The target is a thioesterase from Nocardioides, or possibly one domain of it. The site combines a helical surface, an exposed beta strand and neighbouring loops. Our binder is a minibinder of 67 residues.

Target sequence: MVREIPAHEELRVRSHWVDVNGHLNVQHYFMLAATSVGYWYEDIGLDQRYRVDRRHSIFTQSHHLSYHAEVDLDDQVSVRPRLLGRSASAVHARAFIVNESKDRLACTLEVVFVHVSLDDRSTVSFPLDVATWIDAAMAEQPALDWDPGAGATLWRPRGGLSAANQQRRTR

Starting binder sequence: GVEEFDTLSEALLAAFERIDARGDPLDDPAPGVYDTDVELPDEIVSVTVEVLPDGSIDIKFRLRPRR

The two are predicted to dock like this:
């Protein structure tokens, strides 16, 4: 099921990623998952030239990590990113970390990327061509007969930030 | 990765080092909210980490100019 999502990376857990008990530290769960979903925007053209030419960029502002199983030193893991949807100015994504050595889903990351102006850091709508690039990237992902966005906490079912995510910001 | 990601990674690492003072991975953390600012060469990153009662984690970053 989760293995239907292509792996961005497969790797063995290194000793400097674990604590004294041999368990993967939370920051490395985050770095692995966030790195895998971060490649999407450079891959479609939101790179250094885009930033110079348009004075816009992508900023990751909110994340939700769920831990389901432990990952230990020398375990083989795969990291599987999935774009879930977009609004006029934001992209919703998830990354799945699978412990291949133990056949368990280890961790999920939910993330919201926002499109911003580099001049004042304000949120700005995607230009039409960029919106088209994002939609094409999502359409090229393998079809799934299950919802990879199930249980999302950062995003509304029809797009945009969820009421729960908005409430946390104002708290 | 891009420079924005490296900045966020450094901020996250600093924030989690403060939480990790409890000695264990976050599969058994106490619920709570942790706020910190991390100074990077060009920016200040405000990091809010909330450990929820079920052990899941919310992380929010806010970038501010260093000057």
């Amino acid at each position: 099921m989760v293995r239907e999502i292509p792996a961005h990376e497969e790797l063995r857990v290194r000793s400097h990623w674990v604590d004294v008990n041999g368990h993967l530290n939370v920051q490395h769960y985050f770095m692995l998952a966030a790195t895998s979903v971060g490649y999407w925007y450079e891959d479609i053209g939101l790179d250094q030239r885009y930033r110079v030419d348009r004075r816009h960029s992508i900023f990751t502002q909110s994340h939700h990590l769920s831990y389901h199983a432990e990952v230990d030193l020398d375990d083989q893991v795969s990291v599987r990113p999935r774009l879930l949807g977009r609004s006029a100015s934001a992209v919703h994504a998830r990354a799945f970390i699978v412990n291949e050595s133990k056949d368990r889903l280890a961790c999920t990351l939910e993330v919201v990327f926002v499109h911003v102006s580099l001049d004042d850091r304000s949120t700005v709508s995607f230009p039409l061509d960029v919106a088209t690039w994002i939609d094409a990237a999502m359409a090229e992902q393998p079809a799934l007969d299950w919802d990879p966005g199930a249980g999302a906490t950062l995003w509304r079912p029809r797009g945009g930030l969820s009421a729960a995510n908005q409430q946390r910001r104002t708290r | 990765g891009v420079e924005e990601f490296d900045t966020l990674s450094e901020a996250l690492l600093a924030a989690f080092e403060r939480i990790d003072a409890r000695g264990d991975p976050l599969d058994d953390p106490a619920p709570g909210v942790y706020d910190t600012d991390v100074e990077l060469p060009d920016e200040i990153v405000s990091v809010t980490v909330e450990v929820l009662p079920d052990g899941s984690i919310d992380i929010k970053f806010r970038l501010r100019p260093r000057r």

All the structures and binding outcomes here are computational estimates, and none has been measured.

At the start, the binder's third strand pairs with the target's strand through backbone hydrogen bonds to Gln61, His63 and Leu65, while its first helix lies against the target's Val26, Gln27 and Phe30. At each step, a script edits the best design so far, which we call the template, and we compare the variant with it.

## Step 1: positions 1 and 63

We begin with Gly1 to Ser and Leu63 to Met in the binder. This variant looks, in prediction, like a far worse binder than the template. Gly1 only grazes the target's Glu42, while Leu63, on the third strand, rests on the target's Phe59. The variant cannot be placed reliably on the target, so we have no new contacts to read, and neither edit can be singled out.

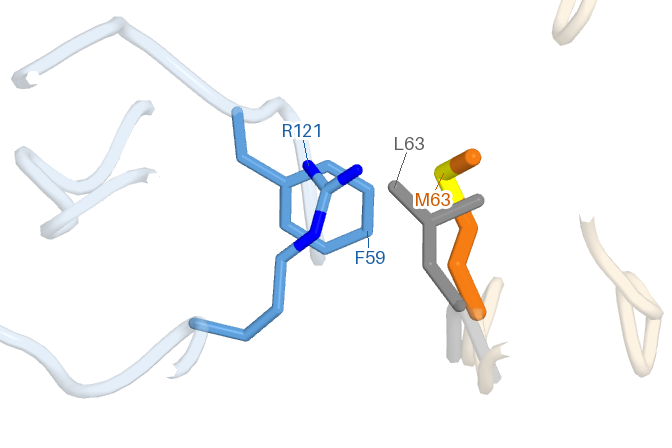
Leu63 to Met, overlaid on the template's pose near the target's Phe59 and Arg121, with the old side chain gray, the new one orange and target residues blue. Here and below, any dashes link polar atoms that lie close in one sampled model; a bond that most other predictions lack is treated as absent in the text.

## Step 2: positions 12 and 62

Swap in Leu12 to Pro and Arg62 to Gln, and the binder is predicted to end up weaker. Its Leu12 sits in the first helix against the target's Phe30, and its Arg62 just brushes the target's Phe59. Again, no dependable pose emerges. Proline lacks a backbone NH and tends to disrupt helices, which makes it a plausible cause, though the edits come together.

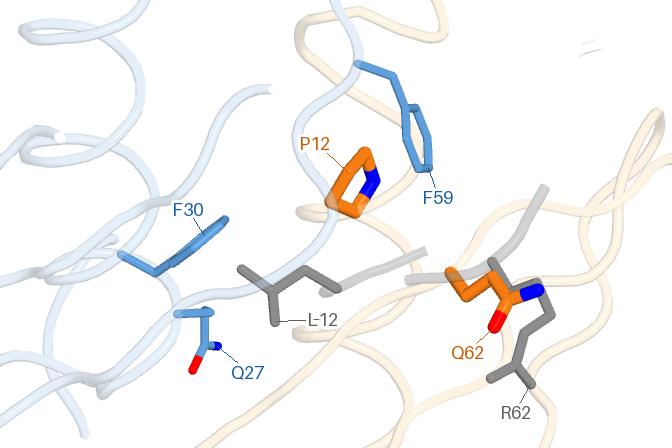
Leu12 to Pro and Arg62 to Gln, overlaid on the template's pose near the target's Gln27, Phe30 and Phe59.

## Step 3: position 35

Asp35 to Arg may leave the binder about as potent as the template, by prediction. Neither side chain at this first-strand position keeps contact with the target, which probably explains why reversing the charge matters so little. Elsewhere, the binder's Leu8 meets the target's Thr60. We keep the template.

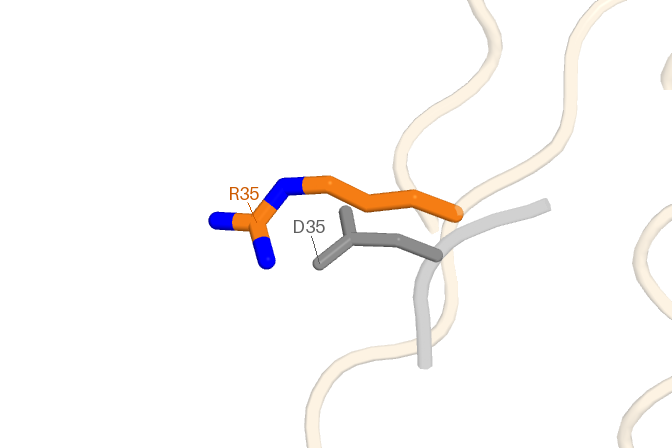
Asp35 to Arg, with no target residue close enough to draw.

## Step 4: positions 4, 61 and 65

Now Glu4 to His, Phe61 to Ser and Pro65 to Lys arrive together. The predicted binding verdict: improved.

The binder's Phe61 lies against the target's Phe30, Phe59 and His63. Serine keeps only Phe59, along with the backbone hydrogen bond to Gln61. Lys65 reaches the target's Arg121, where proline makes no lasting contact, and His4 gives up glutamate's faint touch on the target's Arg51.

The pose shifts, and the binder's Leu8, Asp42 and Val45 engage the target's Thr60, Arg121 and Phe59, respectively. Removing a bulky ring may let the binder settle differently, but we cannot divide the credit. All three edits enter the template.

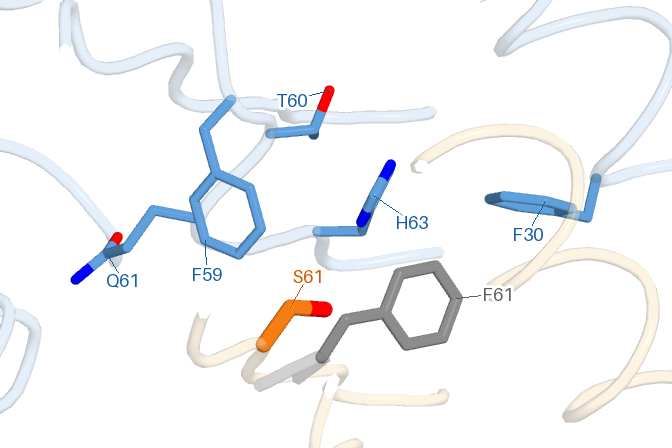
Phe61 to Ser, with the target's Phe30, Phe59, Thr60, Gln61 and His63.

## Step 5: position 8

According to the model, Leu8 to Gly appears to boost binding. Leucine, in the binder's first helix, presses on the target's Phe59 and Thr60, whereas glycine hardly reaches them. The binder's Asp6 now lies against the target's Ile58 and Phe59 and forms a backbone hydrogen bond to Tyr41. Clearing the side chain seems to let that loop approach, outweighing contacts lost with the target's Gln27 and His64. We carry Gly8 forward.

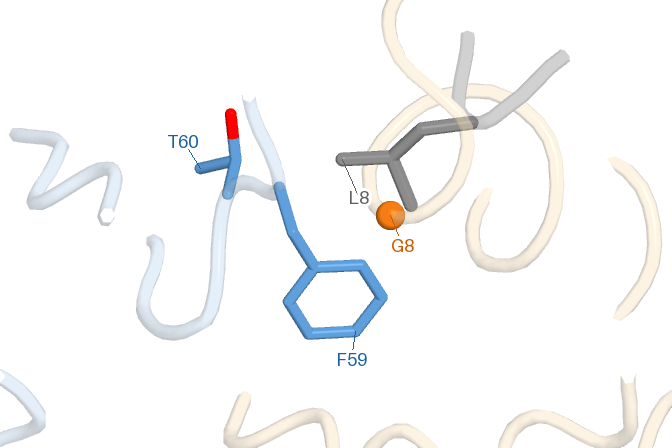
Leu8 to Gly, beside the target's Phe59 and Thr60.

## Step 6: position 16

Following Phe16 to Ile, predicted affinity falls sharply relative to the template. Both side chains reach from the binder's helix to the target's Gln27 and Phe30, but the binder loses packing elsewhere, against the target's Ile58, Phe59 and Gln61. The broad aromatic ring may support the whole arrangement in a way the smaller, branched isoleucine cannot.

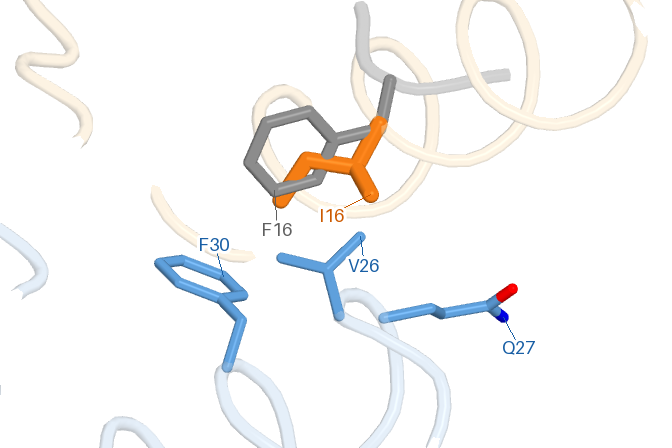
Phe16 to Ile, facing the target's Val26, Gln27 and Phe30.

## Step 7: positions 20 and 62

The variant with Asp20 to Glu and Arg62 to Asn looks like a better binder than the template in the calculation. The longer Glu20 just reaches the target's Gln27, while Asn62 still skims the target's Phe59 but no longer its Arg168. Removing a positive charge near that arginine might help, though neither edit is isolated. The binder's Leu63 gains the target's Val116, and contacts with the target's Val26 and Asp120 fade. Both edits join the template.

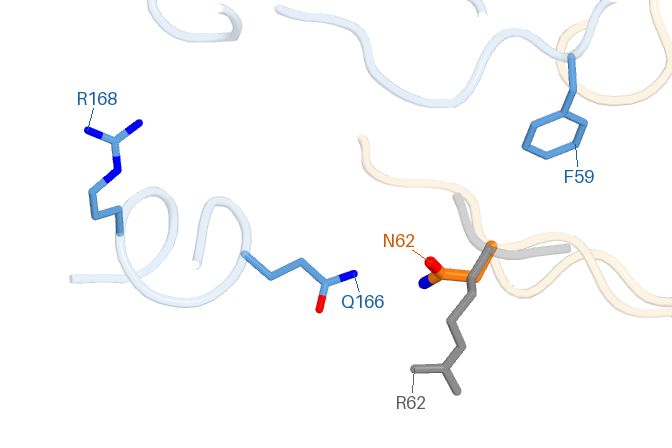
Arg62 to Asn, near the target's Phe59, Gln166 and Arg168.

## Step 8: position 65

Swap in Lys65 to Ile, and the binder is expected to bind much like the template. Isoleucine still leans on the target's Arg121 but cannot make lysine's hydrogen bond to the backbone of the target's Asp119. The binder's Leu63 also slips off the target's Val116. Neither contact seems essential on this evidence, and Lys65 stays.

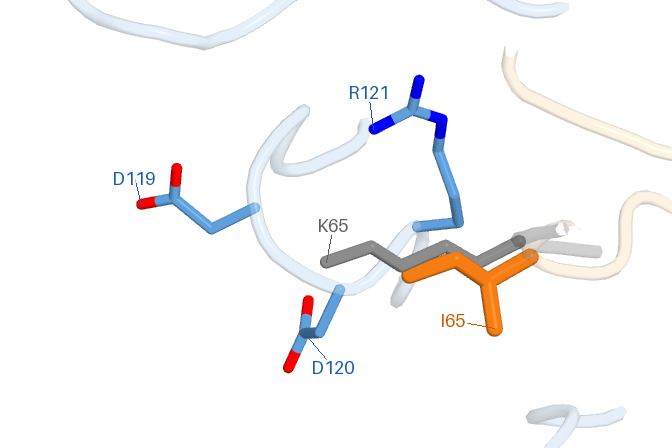
Lys65 to Ile, beside the target's Asp119, Asp120 and Arg121.

## Step 9: position 3

Glu3 to Leu may leave the binder equally potent, as modelled. In the binder's opening loop, glutamate grazes the target's Glu42, and leucine instead grazes its Thr35 and Tyr39. A hydrophobic side chain presumably earns little when it is scarcely buried. The template is unchanged.

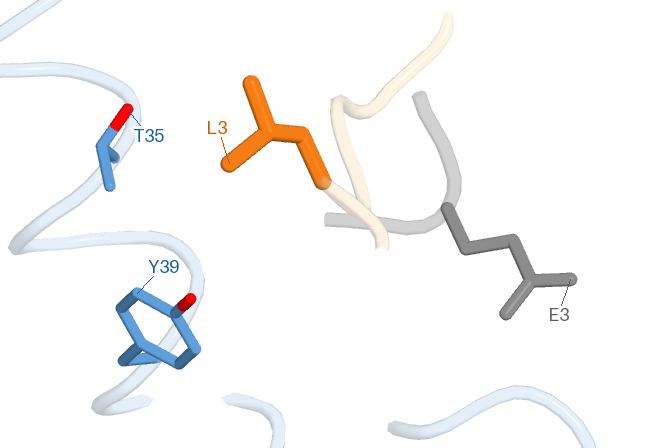
Glu3 to Leu, with the earlier binder overlaid on the new pose near the target's Thr35 and Tyr39.

## Step 10: position 3

For Glu3 to Ile, the computed binding verdict is steady. Isoleucine, like glutamate, only brushes the target's Glu42. The binder's Ser9 gains a hydrogen bond to the target's Thr60, while its Leu63 loses the target's Val116. Position 3 seems too peripheral to matter much, and we keep glutamate.

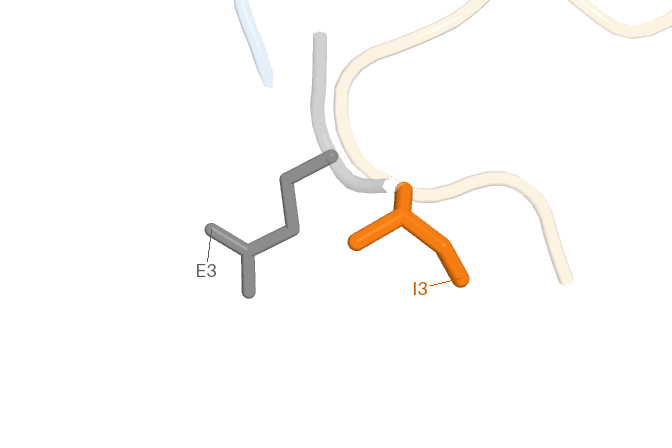
Glu3 to Ile, with no target residue near enough to show.

## Step 11: positions 42 and 63

In the prediction, Asp42 to Glu with Leu63 to Met appears to be neutral. The longer Glu42 turns a glancing contact with the target's Arg121 into a salt bridge, and Met63 keeps leucine's contacts with the target's Phe59, Val116 and Arg121. Salt bridges must compete with water, which may explain the lack of benefit. Neither edit is kept.

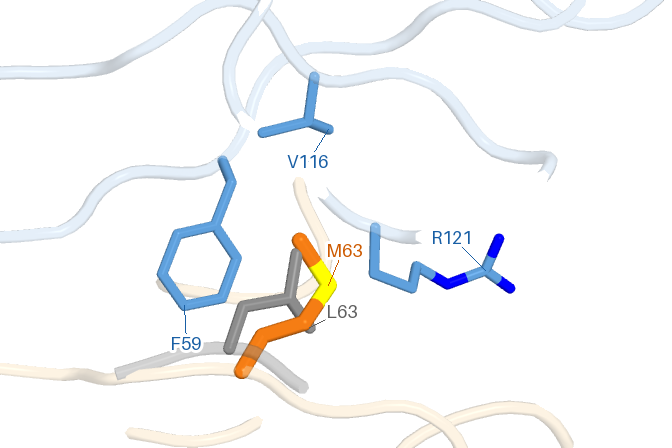
Leu63 to Met, among the target's Phe59, Val116 and Arg121.

## Step 12: positions 50 and 62

With Glu50 to Lys and Asn62 to Phe, computed affinity drops far below the template's. The binder's Glu50 has no lasting target contact, its Asn62 only skims the target's Phe59, and the variant has no trustworthy pose. The contacts do not explain this result, and either edit could be responsible.

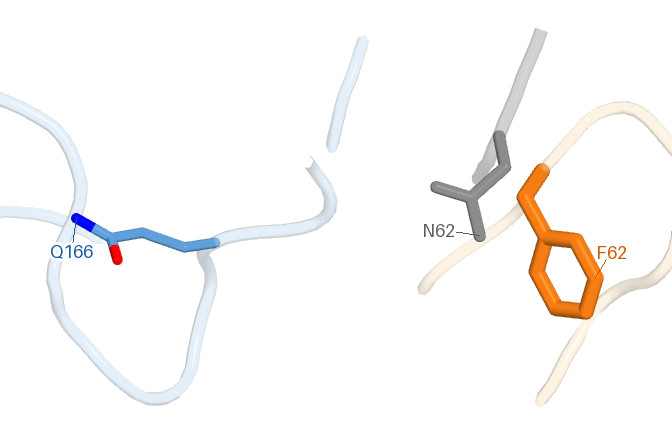
Asn62 to Phe, near the target's Gln166.

## Step 13: positions 60 and 63

The variant with Lys60 to Thr and Leu63 to Val looks like a worse binder than the template, as predicted. The binder's Lys60 lies along the target's Ser62 and Asn165; threonine trades these for a hydrogen bond to Arg168 and contact with Arg169. Val63 keeps the target's Phe59 and Arg121 but misses Val116. The binder's Leu26 regains the target's Val26. Shortening either side chain could be the cost, although losing Val116 was tolerated earlier.

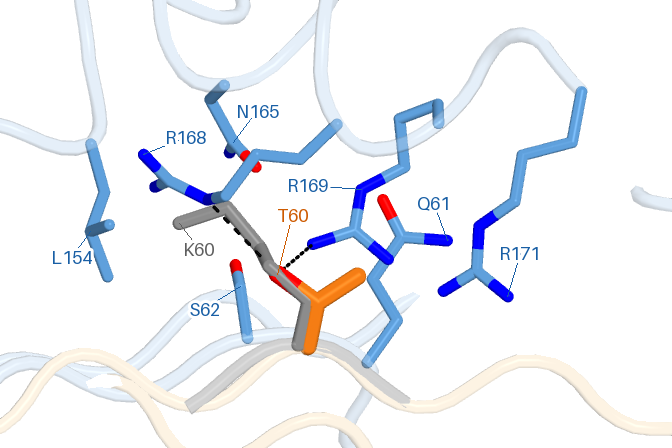
Lys60 to Thr, with target residues including Ser62, Asn165, Arg168 and Arg169.

## Step 14: position 26

Swap in Leu26 to Phe, and the modelled binder ends up much weaker. In this binder loop, phenylalanine presses on the target's Val26, which leucine only grazes. But the pose shifts: hydrogen bonds form to the target's Thr60, Ser66 and Tyr67, while contacts with its Asp19, Tyr41 and Phe59 are lost. The larger ring may be levering the binder into a less favorable position.

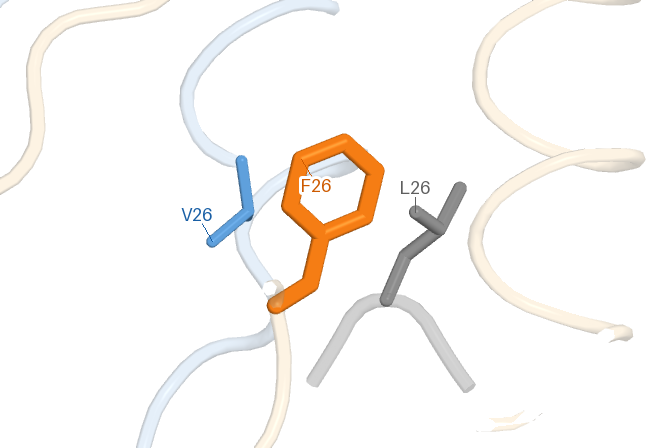
Leu26 to Phe, against the target's Val26.

## Step 15: position 57

Ile57 to Leu may render the binder more potent than the template, the calculation suggests. Both residues, on the third strand, touch the target's Leu65 and hydrogen-bond to its backbone. The differences lie elsewhere: the binder's Phe5 gains the target's Phe30 and its Leu26 gains Val26, while its Asp6 loses a hydrogen bond to Tyr41. Moving the side chain's branch outward may let these hydrophobic surfaces fit more closely. Leu57 enters the template.

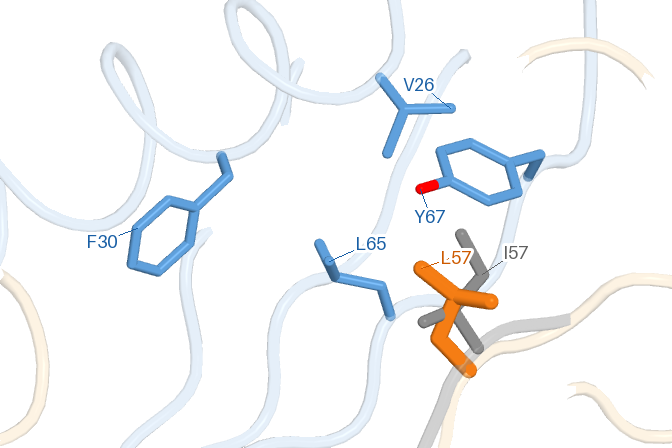
Ile57 to Leu, with the target's Val26, Phe30, Leu65 and Tyr67.

## Step 16: position 63

For Leu63 to Met on its own, the predicted verdict is steady binding. Methionine covers the same Phe59, Val116 and Arg121 on the target, though the binder's Thr7 loses Phe59. We keep leucine. This tolerance suggests that the drop in step 1 reflects Gly1 to Ser, the combination, or that earlier template's different fit.

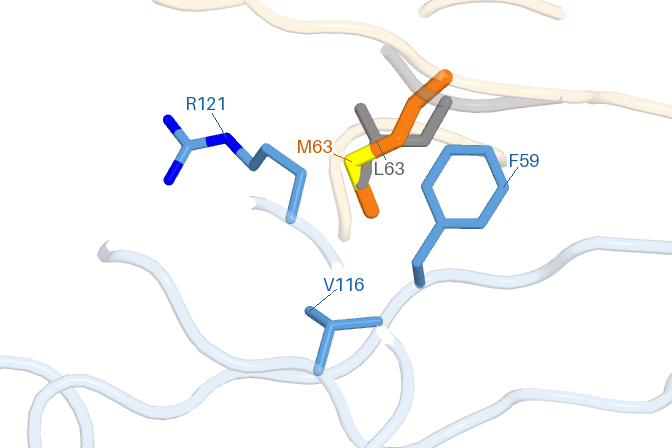
Leu63 to Met, beside the target's Phe59, Val116 and Arg121.

## Step 17: position 59

As modelled, Ile59 to Leu appears to compromise binding severely. Leucine keeps the packing and backbone hydrogen bond with the target's His63 and adds Phe30. The binder also gains hydrogen bonds to the target's Tyr41 and His64, but further along its strand, Ser61, Leu63 and Lys65 lose contacts with the target's Gln61, Val116 and Asp119, respectively. Isoleucine's branch next to the backbone may help hold this stretch in place.

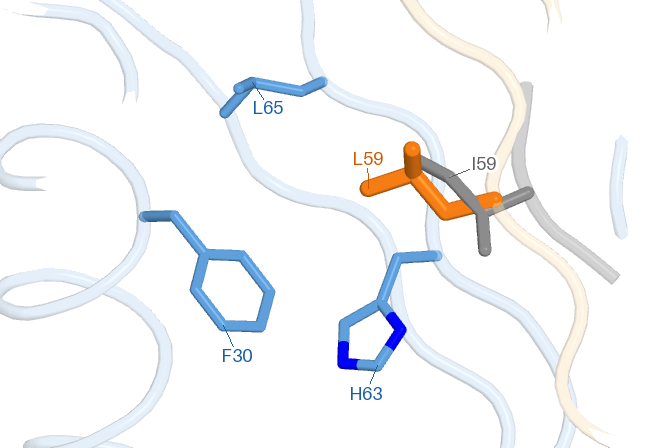
Ile59 to Leu, near the target's Phe30, His63 and Leu65.

## What this target wants

The best design overall is the template from step 15, carrying His4, Gly8, Glu20, Leu57, Ser61, Asn62 and Lys65. It is predicted to bind far better than the starting design, with a confidently modelled interface.

Final binder sequence: GVEHFDTGSEALLAAFERIEARGDPLDDPAPGVYDTDVELPDEIVSVTVEVLPDGSLDIKSNLRKRR

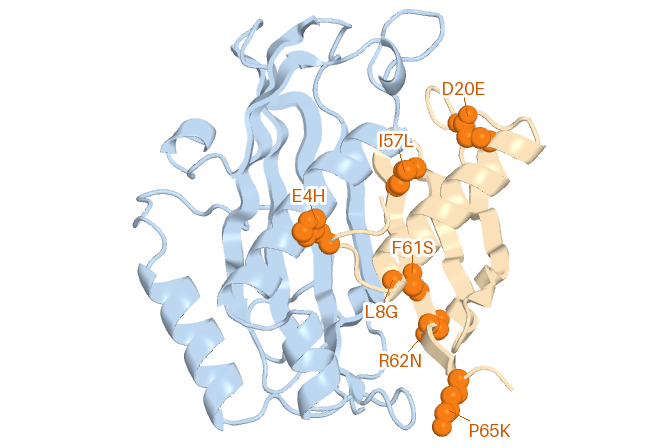
The final complex, with the target pale blue, the binder pale orange and side chains that differ from the start as orange spheres.

The predictions favor a binder strand whose positions 57, 59 and 61 pair with the backbone of the target's Leu65, His63 and Gln61. They prefer leucine at 57 and isoleucine at 59, while the small serine at 61 comes as part of a combined edit. Leucine or methionine suits binder position 63, against the target's Phe59, Val116 and Arg121. Nearby, the binder's Glu43 forms a salt bridge with Arg121.

Over the target's Phe30, the predictions favor hydrophobic cover from the binder's Phe5, Leu12 and especially the aromatic Phe16. Glycine at binder position 8 appears to leave room for Asp6 to reach the target's Tyr41 and Thr60, while the binder's His4 hydrogen-bonds to Tyr39 and Glu42. Binder positions 3, 35 and 65 tolerate the edits tried.

The predictions argue against leucine at binder positions 8 and 59, isoleucine at 16, phenylalanine at 26 and, less certainly, proline in the first helix. Throughout, they favor side chains that let the helix and strand seat together, even over ones that add a local contact.